The surface this nanobody covers is mostly helical, with a nonpolar patch of methionine, isoleucine, valine and phenylalanine bordered by acidic and polar side chains. It belongs to the target, a post-transcriptional regulator from Bacillaceae.

Target sequence: MEQAVSRTSRRLVEPAMRSKMEEFRLFGYEEVTEEIVWQFLQQKKWKNRKIEELKLYELVNDILAVKISEVMNFMTIEVFKNDRSKKGLEDISDLL

Starting nanobody: QWQLVESGGGLVQAGGSLRLSCTASGFTFSIYVMGWYRQTAGNEREWVALIILGRYEYYADSVKGRFTISRDNAKNTVYLQMNSLKPEDTAVYYCTAWTIDSDLNTRRYWGQGTPVTVSS

All structures and binding outcomes here are computational estimates, and none has been measured. Numbering is sequential along each chain, not by antibody convention. Every mutation is in the binder, and each candidate is compared with the parent sequence, the best design so far.

## Two smaller CDR3 residues

What happens when W98Y and I100V trim CDR3? The predicted effect is positive, and both are carried forward. Tyr98 rests on target Val79 as tryptophan did, while Val100 keeps target Glu35 and Ile36 and adds Gln39. Binder Tyr56 also gains a hydrogen bond to target Tyr29. The smaller pair may fit more comfortably, though neither mutation can be credited alone.

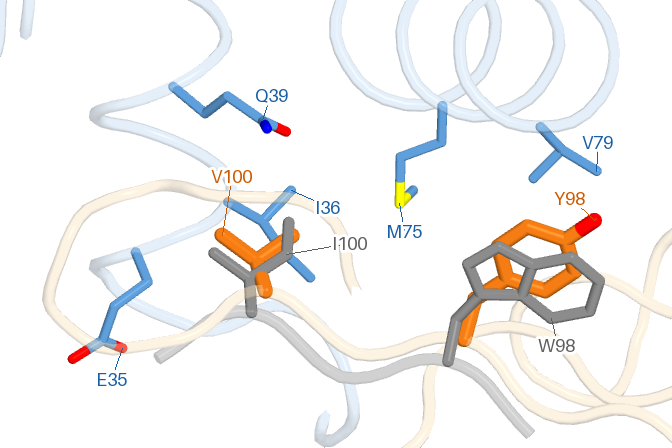
I100V and W98Y, with old side chains gray and new ones orange, beside target Glu35, Ile36, Gln39 and Val79 in blue. These views use one predicted model apiece and draw its polar contacts as dashes; a bond that most other predictions lack is treated as absent in the text.

## Lysine and tryptophan

How do R55K in CDR2 and D101W in CDR3 fare? Predicted binding is far weaker. In the parent sequence, Arg55 lies against target Tyr29, and Asp101 only grazes target Glu35. The candidate cannot be placed reliably on the target, so no new contacts explain the loss.

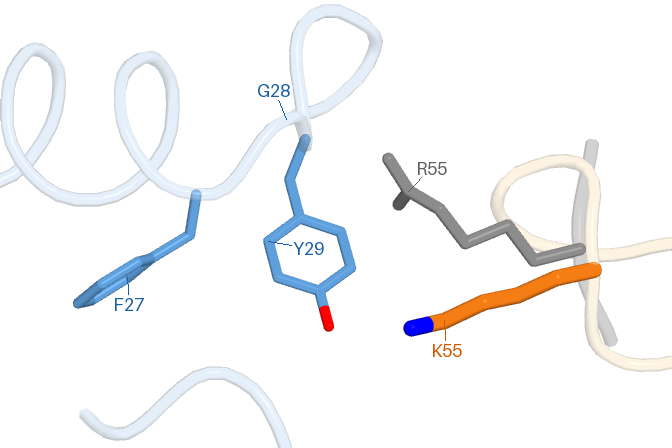
R55K, laid onto the parent's pose, near target Phe27, Gly28 and Tyr29.

## Both ends of CDR3

What about Y98V with R108N? The candidate underperforms in silico. Valine loses tyrosine's contact with target Val79, perhaps because it is too short, while position 108 trades a marginal contact with target Asp83 for one with Asn82.

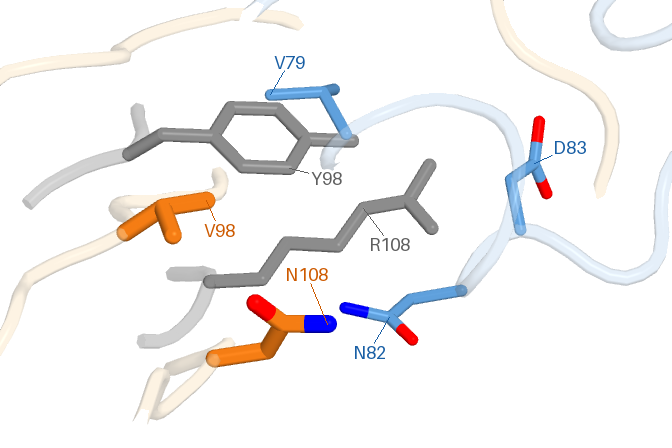
Y98V and R108N with target Val79, Asn82 and Asp83.

## Across CDR1 and CDR2

What do S30P, Y32F, Y56L and Y58H do together? They come out ahead in the prediction and join the parent sequence. In CDR1, Pro30 settles against target Thr33, and Phe32 keeps target Ile36 and Met75. In CDR2, Leu56 retains target Met72 but gives up Tyr29, while His58 leaves target Leu95 to hydrogen-bond with Thr76. That bond and added nonpolar packing by binder Leu50 and Ile52 may contribute, but the mutations' shares cannot be separated.

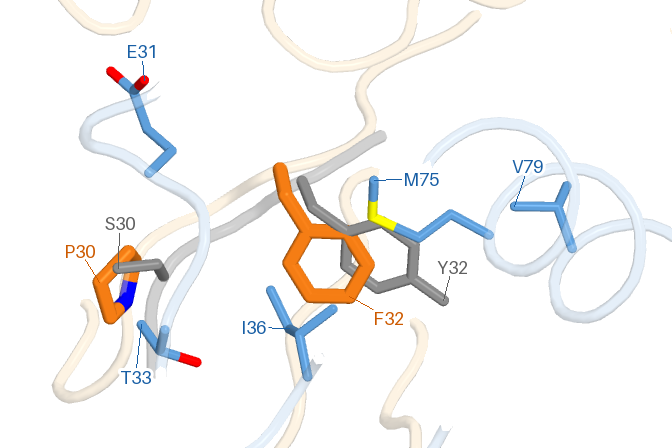
Y32F and S30P beside target Thr33, Ile36 and Met75.

## A hydroxyl and a methyl

Do F32Y in CDR1 and S102T in CDR3 make a difference? Predicted binding is about the same, so the parent sequence stays. Either ring at 32 covers target Ile36 and Met75, suggesting that the hydroxyl matters little. Thr102 remains peripheral, brushing target Arg10 and Glu35.

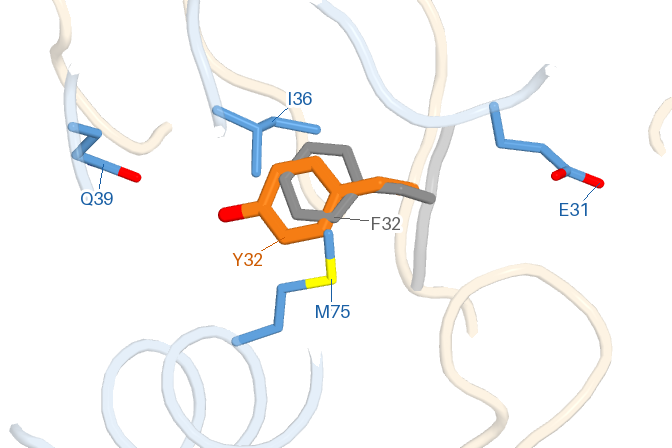
F32Y with target Glu31, Ile36, Gln39 and Met75.

## Arginine and valine in CDR3

Where do Y98R and L104V lead? The predicted effect is strongly negative. Arg98 still touches target Val79 and bonds to its backbone, but binder Val33 and Leu50 lose their packing there. Val104 keeps target Trp38 while losing Glu35 and a backbone hydrogen bond to Gln39. A charge beside nonpolar surface may cost more than its new bond returns.

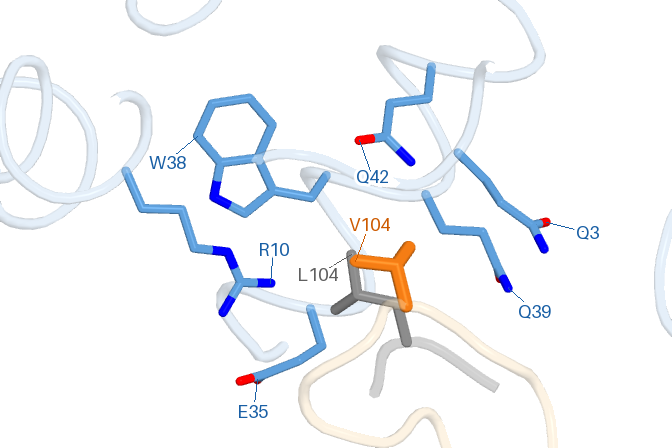
L104V near target Glu35, Trp38 and Gln39.

## Alanine in CDR1

What does V33A do on its own? Predicted binding is stronger, and the mutation is kept. Alanine scarcely reaches target Val79, which valine packed against, but binder Phe32 now does. Binder His58 gains target Ile92, while binder Ile52 loses target Met72. Shrinking one side chain plausibly lets its neighbours settle better.

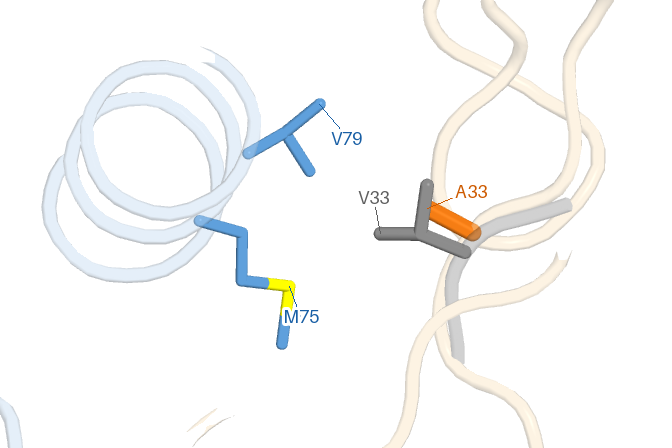
V33A beside target Met75 and Val79.

## A ring at position 100

How does CDR3 take V100F? The candidate comes out behind in the prediction. The ring reaches target Phe74 and Glu78 but leaves Glu35, and binder Pro30 and Phe32 lose target Thr33 and Ile36, respectively. Its bulk may unsettle CDR1.

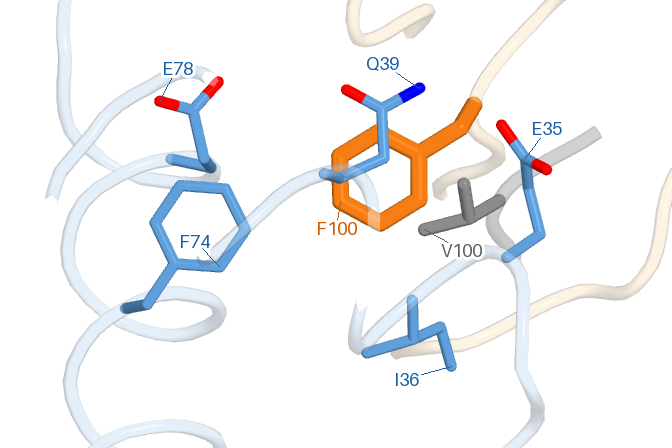
V100F among target Glu35, Ile36, Phe74 and Glu78.

## A ring at position 102

And what of S102Y, in the same loop? The prediction is essentially unchanged, and the mutation is not kept. Tyrosine leans on target Glu35, which serine only skimmed, but packing against a charged side chain at the edge seems to add little.

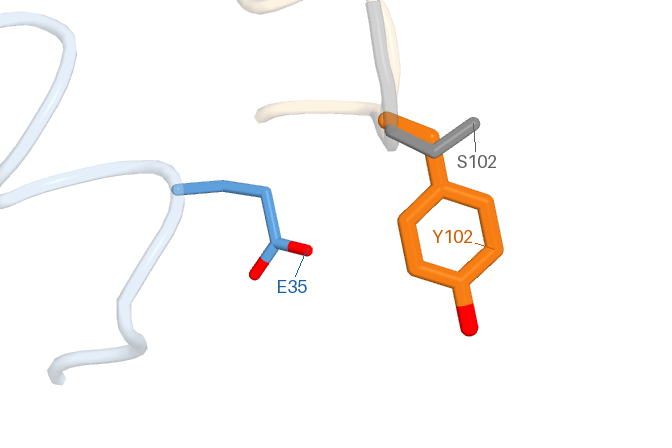
S102Y next to target Glu35.

## Isoleucine and lysine in CDR3

What follows from Y98I with V100K? The pair underperforms by a wide margin in silico. Ile98 keeps target Val79. Lys100 forms a salt bridge with target Glu78 and a hydrogen bond with Gln39, but abandons Glu35 and Ile36. Binder His58 also loses its bond to target Thr76. The new polar contacts may not repay the lost packing and the cost of stripping water from lysine.

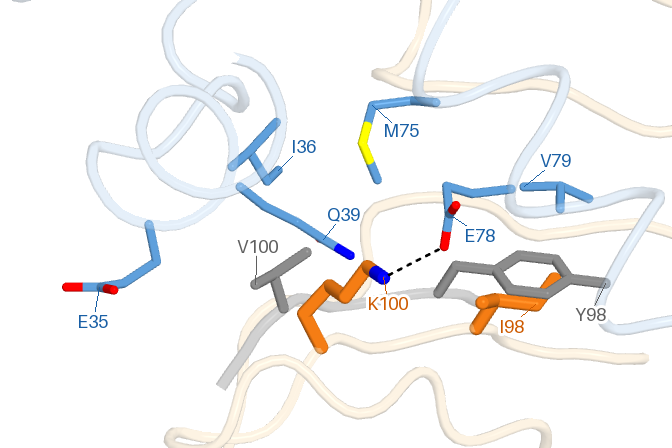
V100K and Y98I with target Ile36, Gln39, Glu78 and Val79.

## Across CDR1 and CDR3

How do F32M, D101I, L104R and T106I combine? Predicted binding is much weaker, and the binder shifts position. Met32 loses target Val79, Ile101 finds no lasting partner, and Arg104 leaves target Glu35 and Trp38 for Met1. Isoleucine at 106 cannot make threonine's hydrogen bonds to target Gln39 and Glu78. With so much rearranged, no single cause stands out.

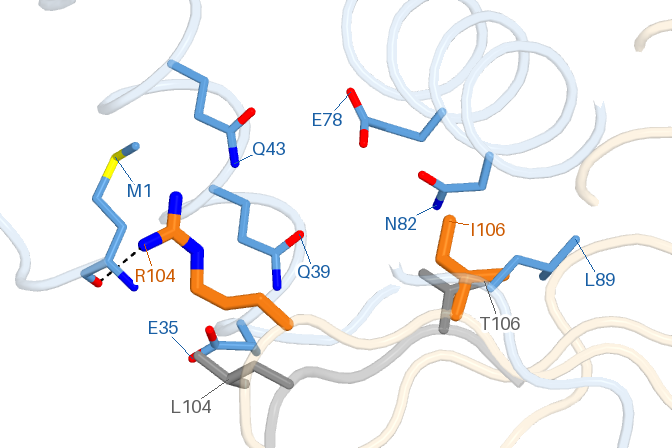
L104R and T106I, with the old binder laid onto the new pose, near target Met1, Gln39, Glu78 and Leu89.

## Larger side chains in two loops

What if L53F, H58Y, V100I and L104F enlarge CDR2 and CDR3? The predicted effect is negative. Ile100 adds target Met75, and Phe104 spreads onto target Met1, Arg10 and Gln42. However, Phe53 exchanges target Tyr29 for Ile36, and Tyr58 lacks histidine's bond to target Thr76 and contact with Ile92. Those particular losses may outweigh the broader coverage.

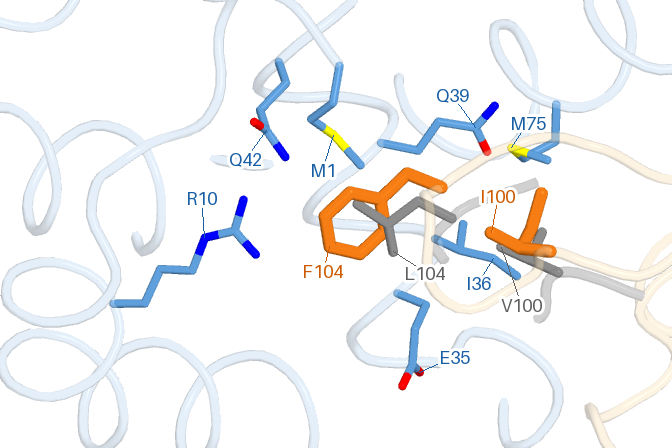
L104F and V100I with target Arg10, Glu35, Gln39, Gln42 and Met75.

## Arginine in CDR2

What does L53R do alone? It falls far behind in the prediction. Leucine nestles among target Tyr29, Glu31, Val32, Met72 and Met75, whereas arginine keeps only Glu31, with a salt bridge. Binder His58 loses its bond to target Thr76 too. An ion pair appears to be a poor substitute for filling this largely nonpolar site.

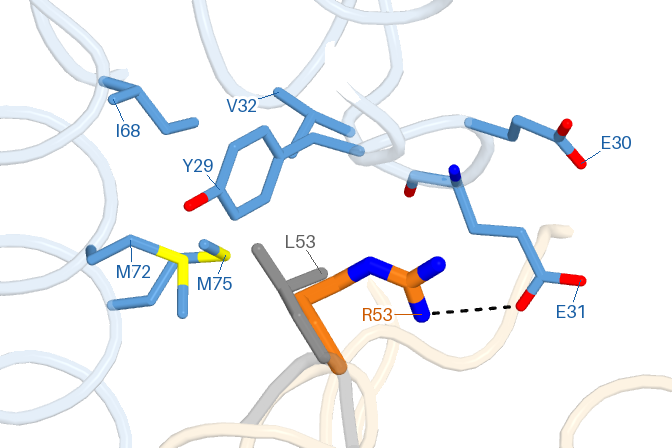
L53R amid target Tyr29, Glu31, Val32, Met72 and Met75.

## Changing the charge of CDR3

How do T106E and R108Q turn out? The predicted effect is large and negative. Thr106 hydrogen-bonds to target Gln39 and Glu78, whereas glutamate puts a like charge beside Glu78. Gln108 forfeits the salt bridge that arginine now makes with target Asp83. Both mutations probably suit this acidic stretch poorly.

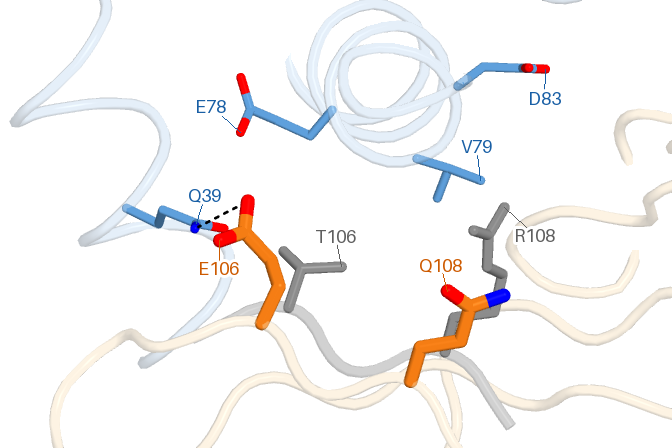
T106E and R108Q near target Gln39, Glu78 and Asp83.

## Leucine and asparagine

What comes of P30L in CDR1 with L104N in CDR3? Predicted binding is weaker. Leu30 loses proline's contact with target Thr33. Asn104 preserves the backbone bond to target Gln39 but releases Glu35 and Trp38, and binder Val100 slips off target Glu35 and Ile36. Thinner packing in both loops is a likely explanation.

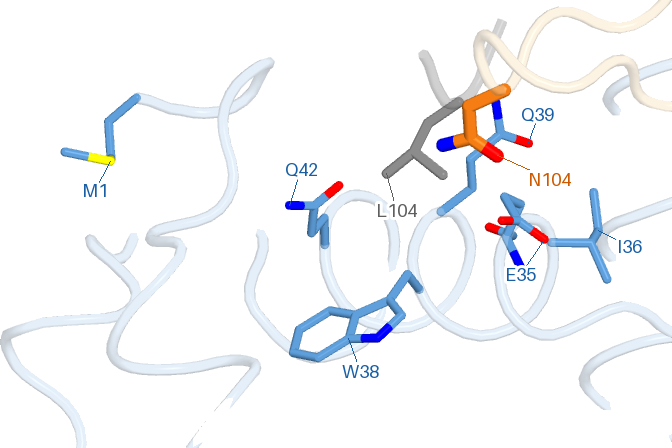
L104N beside target Glu35, Trp38 and Gln39.

## Reshaping CDR2 and CDR3

Where do L53F, L56I, L104G and T106N leave the binder? It underperforms in silico. Ile56 holds target Met72, and Asn106 keeps the bonds to target Gln39 and Glu78. Phe53 gains target Ile36 and Val71 but again loses Tyr29. Gly104 retains its backbone bond but has no side chain for target Glu35 and Trp38, so positions 53 and 104 seem the likelier causes.

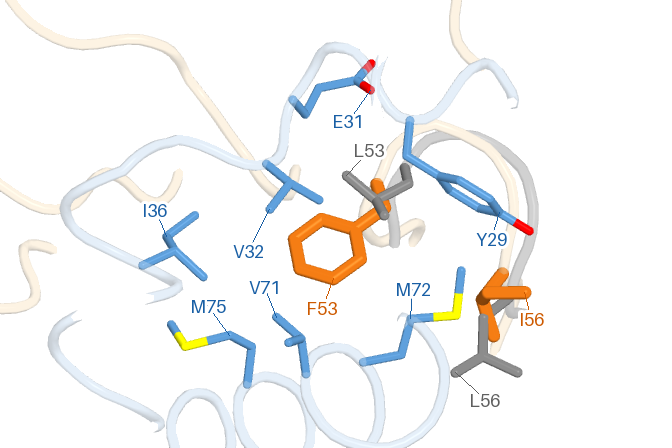
L53F and L56I with target Tyr29, Ile36, Val71 and Met72.

## Arginine alone at position 98

What does Y98R do without a companion mutation? Predicted binding is far weaker. The binder shifts, and Arg98 leaves target Val79 for Gly28, Tyr29 and a salt bridge with Glu31, while binder Trp47, Ile52 and Leu53 each lose some packing. This mutation suffices for a large loss, perhaps because charge fits poorly where the ring sat.

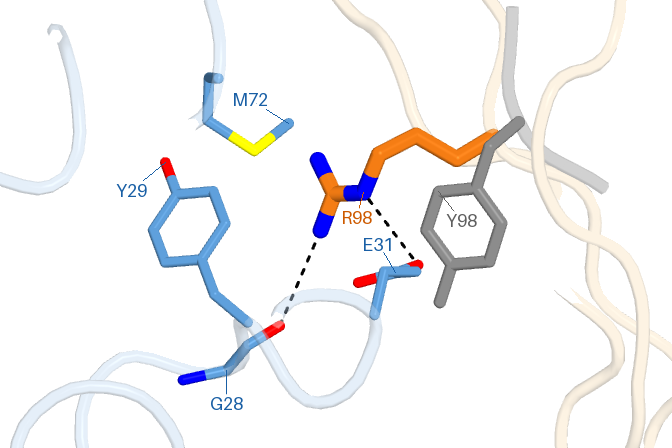
Y98R, with the old binder laid onto the new pose, near target Gly28, Tyr29 and Glu31.

## What the target wants

The best design carries S30P, Y32F, V33A, Y56L, Y58H, W98Y and I100V. It comes out far ahead of the start in the prediction, with moderate confidence in the modelled interface.

Final sequence: QWQLVESGGGLVQAGGSLRLSCTASGFTFPIFAMGWYRQTAGNEREWVALIILGRLEHYADSVKGRFTISRDNAKNTVYLQMNSLKPEDTAVYYCTAYTVDSDLNTRRYWGQGTPVTVSS

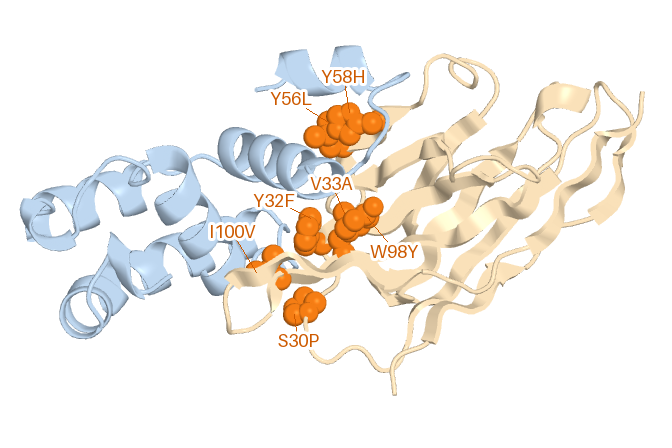
The final complex, with the target pale blue, the binder pale orange and side chains that differ from the start as orange spheres.

The predictions favor a nonpolar centre of well-matched sizes. Binder Leu53 fills the site around target Val32, Met72 and Met75. An aromatic ring at 32, a small alanine at 33 and tyrosine at 98 suit the patch from target Ile36 to Val79, while binder Val100 and Leu104 cover the helix bearing target Glu35 and Trp38. Binder Trp47, Leu50 and Ile52 extend the packing, though no candidate varies them.

Around that centre, the favored design offers polar partners: binder Arg55 for target Phe27 to Tyr29, His58 for target Thr76, Thr106 for target Gln39 and Glu78, and Arg108 for target Asp83. Support for these is less direct, since they change only alongside other mutations.

The predictions disfavor arginine at binder positions 53 and 98 and phenylalanine at 100. Combined mutations also caution against lysine at 100, an acid at 106 and replacing Leu104. On this surface, they favor preserving snug nonpolar packing over trading it for a salt bridge or a larger side chain.